# Side-chain swaps in a nanobody against valyl-tRNA synthetase

The target is valyl-tRNA synthetase from Pseudomonas.

Target sequence: MRKTWIALIPLVVAGIAHSAQAKELASNDQYMCSWGAGTAARAQELKLSGVSLYAARQKIQVYKFAKSWMRMMALGITEQTYDSPSRLKPTAVRQSFYEDCVRYKLARK

Starting nanobody, numbered sequentially along the chain: QLQLVESGGGLVQAGGSMRLSCAASRNWKDYIVGWHRQAPGKQRELVAKIMAFVRLAADSVKGRFTISRDNTKNTVYLQMNSLKVEDTAVYYCAAEDIDTLELYWGQGTQVTVSS

Predicted starting complex, target first:
């Protein structure tokens, strides 16, 4: 838990006041969205590097997650990333996932 | 207690389509929700799960089954296309609370695929 999928804080681009800051997002939700975004970026890195989905899943199966839902989420994010035809850079995938996650977490509170 | 009610099962010919629904008794936005199935004499197996907007499907149904959710109705759906006889099973909706890990099951709905 304390180590580190260190999420670097993405910075606002272009000075337009859209919700680049996720104001009032709970600490757990911030952590989950950052963690999920990092997971998506890692999966994109593997995909673009030619690592098979099978091999990526094997890495997740042996990794020691703090909770069982984290493994399931990592599996789901990875499969979703591989299923996409997108060849975007991992940093773009990280940002897109984070924004989608924040939007989801705020929409039904 | 969270209560789950499945619907939409029945008889369908191979190659056909069917949509299952699972409605929850209260908000389940932060639950891991999914479908499992159990054929006679077999162990219950995962079919698909959704957590927030992230989806996971079993290899045996990838490309044929799609899970989705509508949080305004507290409902999750399983769209099943290109059905095969081996998809015949009782389908159960399940929800897992991500904080407590408590698991809730629906009563199950029969899906029968005839050749």
């Amino acid at each position: 838990m304390r180590k580190t999928w260190i999420a670097l804080i993405p910075l606002v681009v272009a000075g337009i006041a859209h919700s680049a800051q996720a104001k009032e997002l709970a600490s757990n939700d911030q952590y989950m969205c950052s963690w999920g975004a990092g997971t998506a970026a890692r999966a994109q890195e593997l995909k673009l590097s030619g690592v098979s989905l099978y091999a990526a899943r094997q890495k997740i199966q042996v990794y020691k997650f703090a909770k069982s839902w984290m493994r399931m989420m990592a599996l789901g994010i990875t499969e979703q990333t591989y299923d996409s035809p997108s060849r975007l850079k991992p940093t773009a995938v990280r940002q897109s996932f984070y924004e989608d996650c924040v939007r989801y977490k705020l929409a039904r509170k | 207690q969270l209560q789950l009610v499945e619907s939409g099962g029945g008889l369908v010919q191979a190659g056909g389509s069917m949509r299952l629904s699972c409605a929850a008794s209260r908000n389940w936005k932060d639950y891991i929700v999914g479908w499992h199935r159990q054929a006679p004499g077999k162990q219950r197996e995962l079919v698909a799960k959704i957590m927030a907007f992230v989806r996971l499907a079993a290899d045996s149904v990838k490309g044929r089954f799609t899970i989705s959710r509508d949080n305004t109705k507290n409902t999750v759906y399983l769209q099943m296309n290109s059905l095969k006889v081996e998809d015949t099973a009782v389908y159960y909706c399940a929800a897992e609370d991500i904080d407590t890990l408590e698991l809730y099951w629906g009563q199950g709905t029969q899906v029968t695929v005839s050749s």

All structures and outcomes described here are computed predictions that have not been verified by measurement.

## CDR2 and its neighbouring loops at the target helices

The first design makes the swap V54A in the binder's CDR2, where valine rests against target G76, I77 and F97. When it comes to this swap, predicted binding gets worse. The variant has no reliable placement on the target, plausibly because alanine is too short to cover this nonpolar patch. The starting sequence remains the current lead.

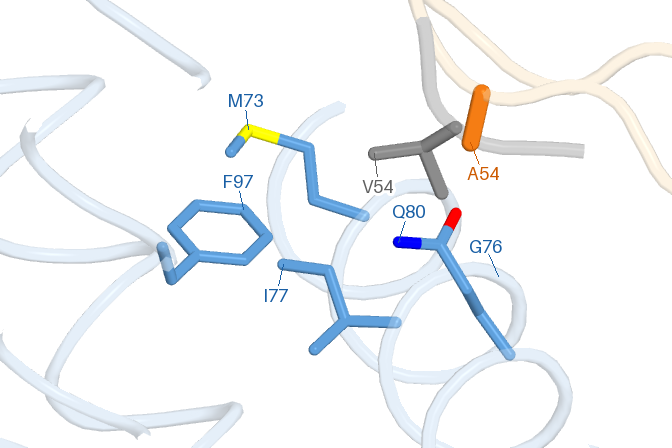
V54A beside target G76, I77 and F97, with the old side chain gray, the new one orange and target residues blue. The close-ups each come from a single predicted structure, whose polar contacts are dashed; the text follows the consensus of the predictions, so the two can differ.

In CDR1, D30R replaces an aspartate that forms a salt bridge with target K105. The computed result is a loss of binding relative to the current lead. Arginine's contacts are uncertain, but the swap probably turns attraction to the lysine into repulsion.

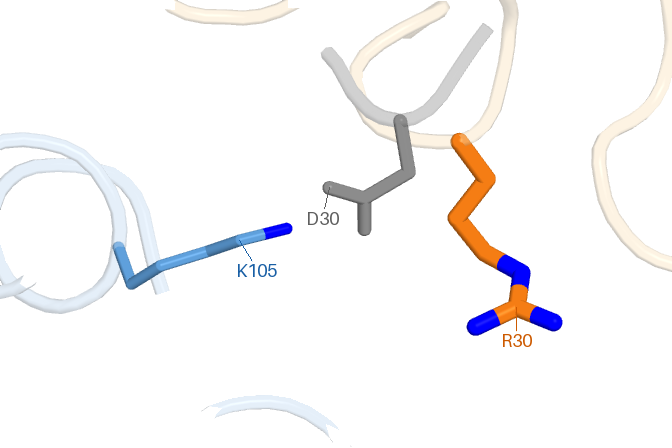
D30R near target K105, with the variant laid onto the earlier design's pose.

The next design pairs F53K with R55T. Binder F53 lies against target F97, D100, C101 and Y104, while binder R55 has a backbone hydrogen bond with target Q80. Carrying both swaps, the modelled complex appears less stable than the current lead, and its geometry is unresolved. A charge in place of a ring would suit this largely aromatic patch poorly, though the two effects cannot be separated.

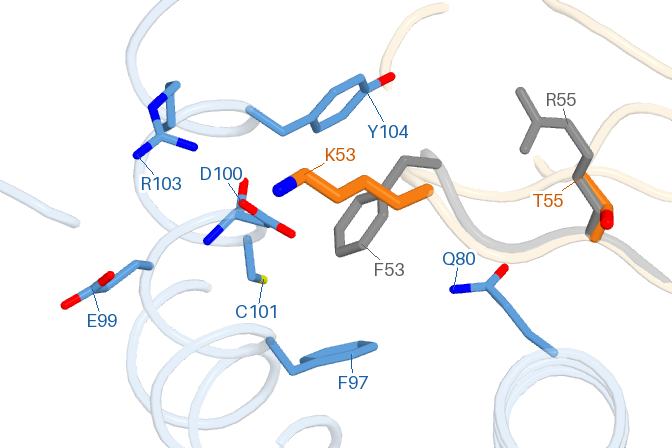
F53K and R55T laid onto the earlier pose, near target Q80, F97, C101 and Y104.

L56Y and E96G alter a CDR2 leucine touching target L75 and G76 and a CDR3 glutamate that grazes target S68. For this variant, the interface is predicted to bind worse. No dependable arrangement emerges, and either crowding by tyrosine or a loop loosened by glycine could be responsible.

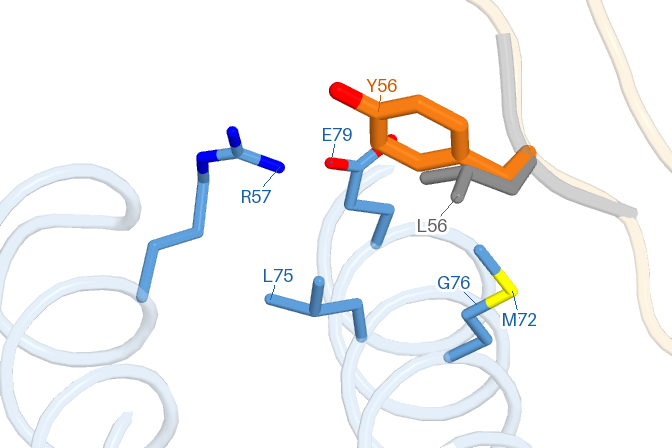
L56Y laid onto the earlier pose, near target M72, L75 and G76.

V54L lengthens the binder side chain facing target G76, I77 and F97. The expected outcome is a loss of binding, with no trustworthy set of new contacts. Since alanine also falls short, the site seems to call for valine's size and shape as well as its nonpolar character.

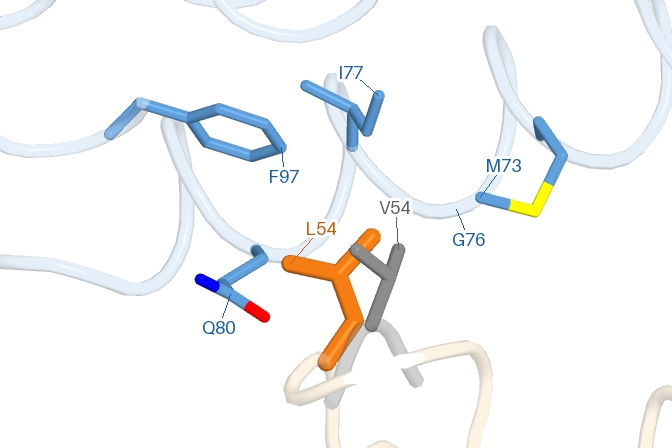
V54L among target M73, G76, I77 and F97.

R55S, still on the starting sequence, replaces the arginine that has a backbone hydrogen bond with target Q80. With this swap, predicted binding gets far better, and the design becomes the current lead. Serine only brushes target M72 and G76, while binder M51 gains contact with target M32 and binder K29 stops packing against target Y104. Serine's own contacts hardly explain the gain; shedding a long, charged side chain may let the loop settle more comfortably.

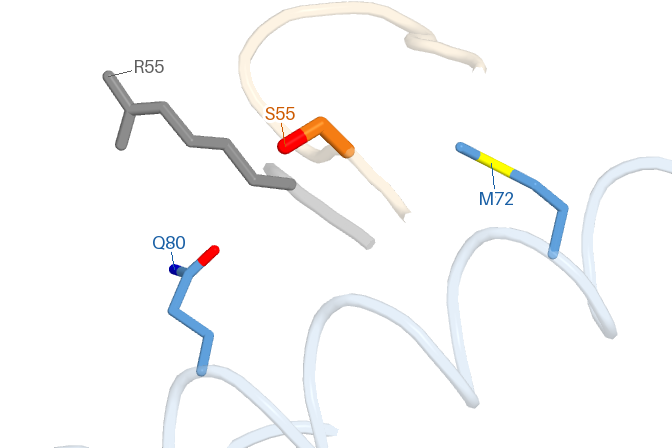
R55S with target M72 and Q80.

## The target surface from M73 to R108

V54Y puts a ring in place of the valine, which now touches target M73, G76, I77 and F97. When binding is modelled, the result is a loss relative to the current lead. The nanobody sits differently, with tyrosine against target M73, F97, C101 and Y104, which suggests that the ring cannot fit where valine does.

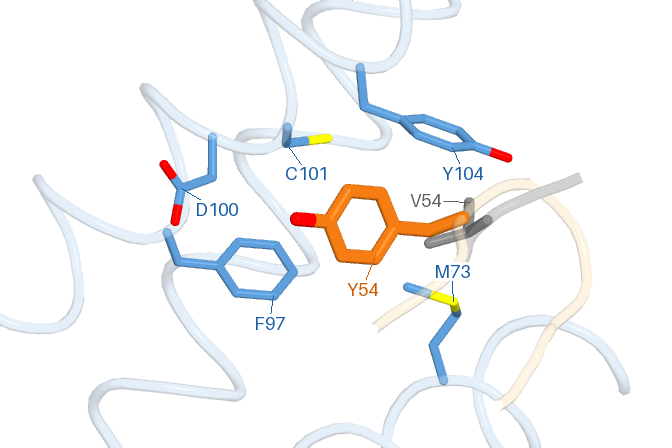
V54Y near target M73, F97, C101 and Y104, with the old binder laid onto the new pose.

D30Y removes the binder aspartate whose salt bridge, in the current lead, is with target R108. Carrying this swap, the predicted complex appears far less stable, and the nanobody cannot be placed with confidence. Both arginine and tyrosine fare worse here, so the negative charge is probably what matters.

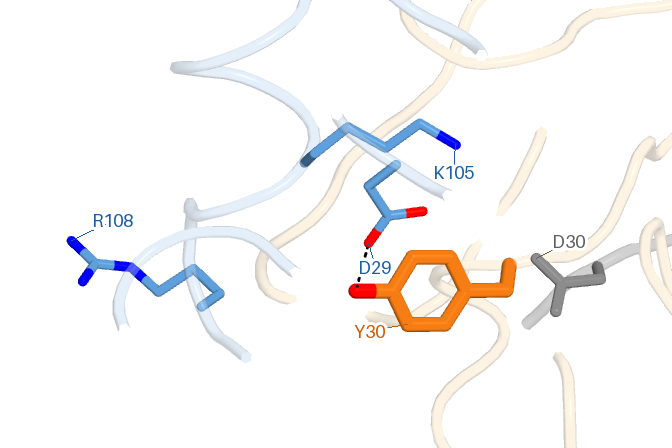
D30Y beside target D29, K105 and R108.

A52M extends a CDR2 alanine that touches target Y104. For this variant, the interface is computed to bind far better, and A52M joins R55S in the current lead. Methionine reaches target M73, C101, Y104 and K105, although binder D30 loses its salt bridge with target R108 and binder M51 parts from target M32. The flexible, nonpolar chain likely fills space that alanine leaves empty.

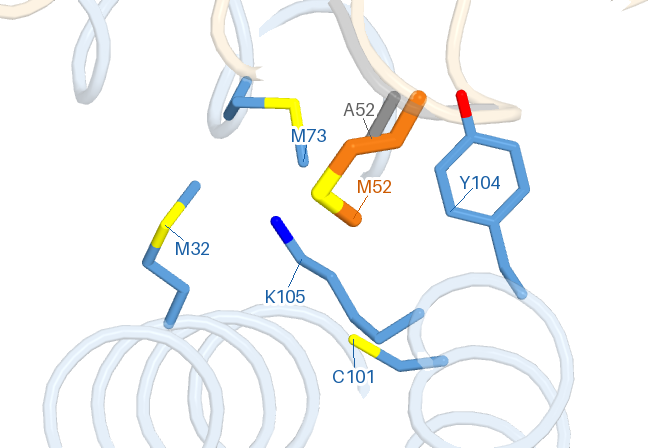
A52M among target M73, C101, Y104 and K105.

M52V exchanges that methionine, with its reach to target M73, C101, Y104 and K105, for a branched residue. The predicted outcome is a large loss of binding. No credible pose is available, but valine, like alanine, is presumably too short to span the site.

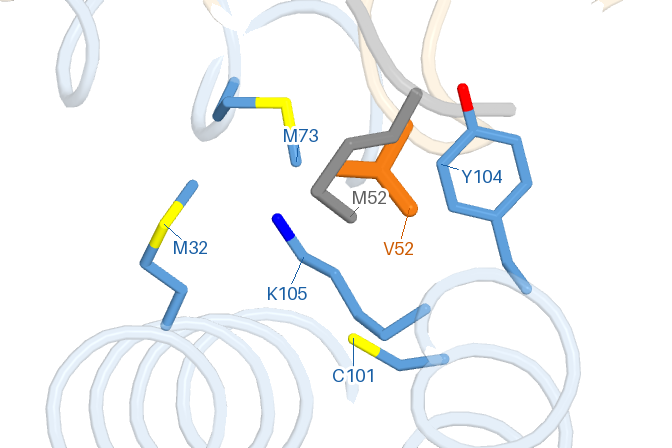
M52V laid onto the earlier pose, near target M73, C101, Y104 and K105.

## Contacts at target S68, M72 and the C-terminal end

The next design combines K29G in CDR1 with L101E in CDR3. The binder's lysine only skims target R108 and K109, and its leucine is at the margin of target S68. When it comes to this pair, predicted binding gets better, and both swaps enter the current lead. Glycine makes a backbone hydrogen bond with target R108, and glutamate hydrogen-bonds to the side chain and backbone of target S68. Elsewhere, binder D30 regains its salt bridge with target R108, binder I32 meets target M72, and binder E96 hydrogen-bonds to target S68. These added contacts may explain the gain, but neither swap can be credited alone.

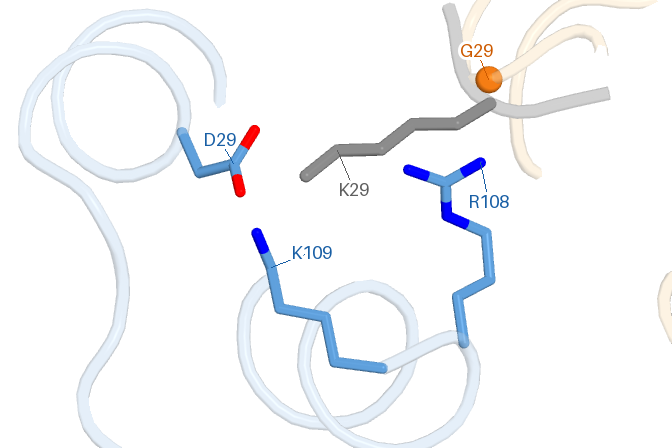
K29G near target D29, R108 and K109.

K49N shortens a CDR2 residue lying against target M72. The computed result for binding is near parity with the current lead, which keeps its lysine. Asparagine touches the same methionine, so this contact seems to need neither lysine's length nor its charge.

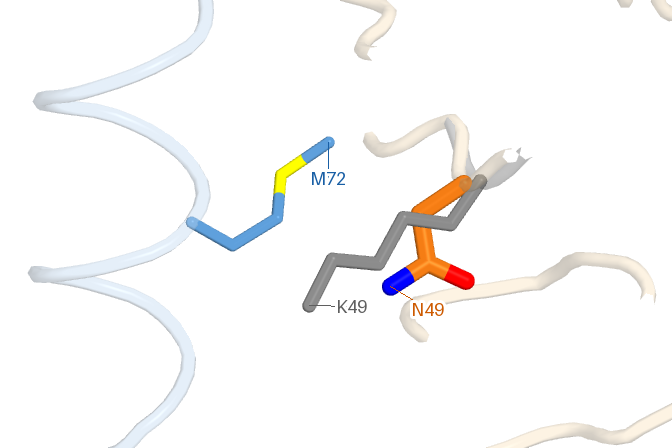
K49N beside target M72.

M52Y comes together with D99Y. Binder M52 currently contacts target M73, Y104 and K105, and binder D99, in CDR3, has a backbone hydrogen bond with target K67. Carrying the two tyrosines, the modelled complex appears less stable than the current lead. Binder Y52 touches target M32, Y104 and K105 and hydrogen-bonds to that lysine, while binder Y99 keeps the backbone bond and reaches target N28. Losing the packing between position 52 and target M73 may outweigh these additions, although either swap could bear the cost.

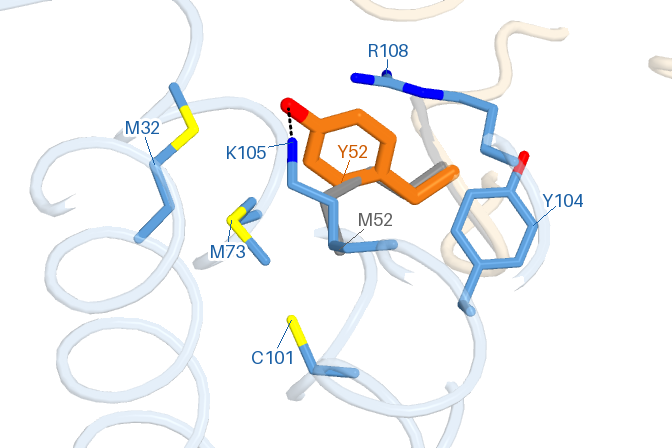
M52Y among target M32, M73, Y104 and K105.

L56F enlarges the binder leucine that now rests on target M72 and L75. For this variant, the interface is expected to bind far worse. Phenylalanine has the same partners, so the contacts alone do not explain the drop; a rigid, flat ring may fit this helix surface less well.

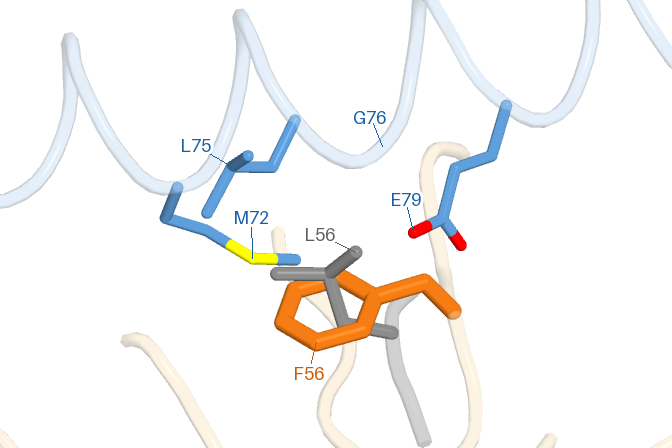
L56F near target M72, L75, G76 and E79.

M51T and L56I change a binder methionine lying on target W69, M72 and M73 and the leucine on target M72 and L75. The computed outcome is a large loss of binding, with no well-defined complex. Threonine may give up nonpolar coverage and isoleucine may branch at an awkward point, but their shares are unknown.

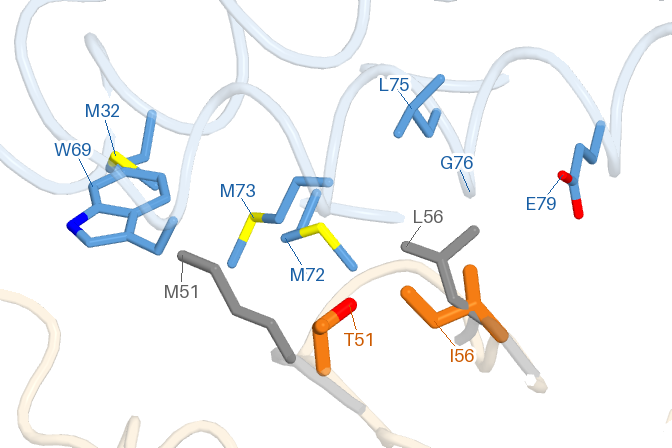
M51T and L56I with target W69, M72, M73 and L75.

G29R replaces the binder glycine that has a backbone hydrogen bond with target R108. With this swap, predicted binding stays about where it is, and the current lead keeps glycine. The new arginine lies against target R108, and binder M51 again touches target M32. Position 29 therefore seems tolerant, which hints, without proving, that L101E matters more in the earlier pair.

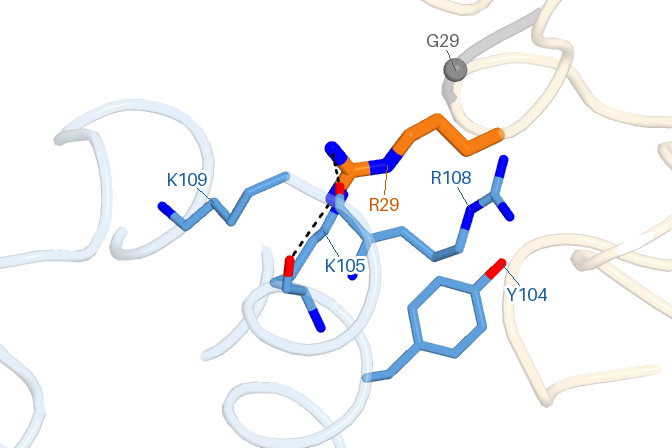
G29R near target Y104, K105, R108 and K109.

## The interface as a whole

The best design of the series carries K29G, A52M, R55S and L101E. It is predicted to bind far better than the starting nanobody, and its interface is modelled with confidence.

Final sequence: QLQLVESGGGLVQAGGSMRLSCAASRNWGDYIVGWHRQAPGKQRELVAKIMMFVSLAADSVKGRFTISRDNTKNTVYLQMNSLKVEDTAVYYCAAEDIDTEELYWGQGTQVTVSS

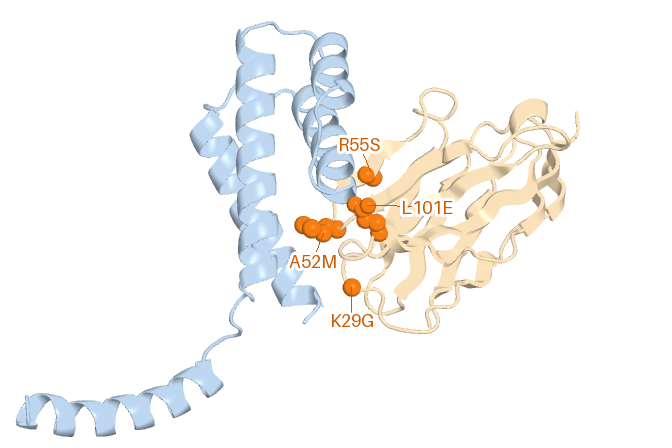
The whole final complex, with the target pale blue, the binder pale orange and side chains that differ from the start as orange spheres.

The predictions favor a nonpolar CDR2 closely fitted to the target helices. Binder M51 covers target W69, M72 and M73, a long, flexible methionine at 52 reaches target M73, Y104 and K105, and the ring of binder F53 meets target F97 and Y104. Compact valine at 54 suits target G76 and I77, and leucine at 56 suits target M72 and L75. Between them, position 55 does far better with a small serine than with arginine. The case for binder M51 and F53 is less direct, since each changes only alongside another residue.

Around this core, the predictions favor an acidic residue at binder position 30, facing target K105 and R108, and probably a hydrogen-bonding glutamate at 101, facing target S68. The binder's framework adds salt bridges, from D59 to target R57 and from K62 to target E79, which no swap tests. Binder positions 29 and 49 allow some freedom. The changes to avoid are removing the negative charge at 30, shortening the side chain at 52, shrinking or enlarging the valine at 54, and placing an aromatic ring at 56.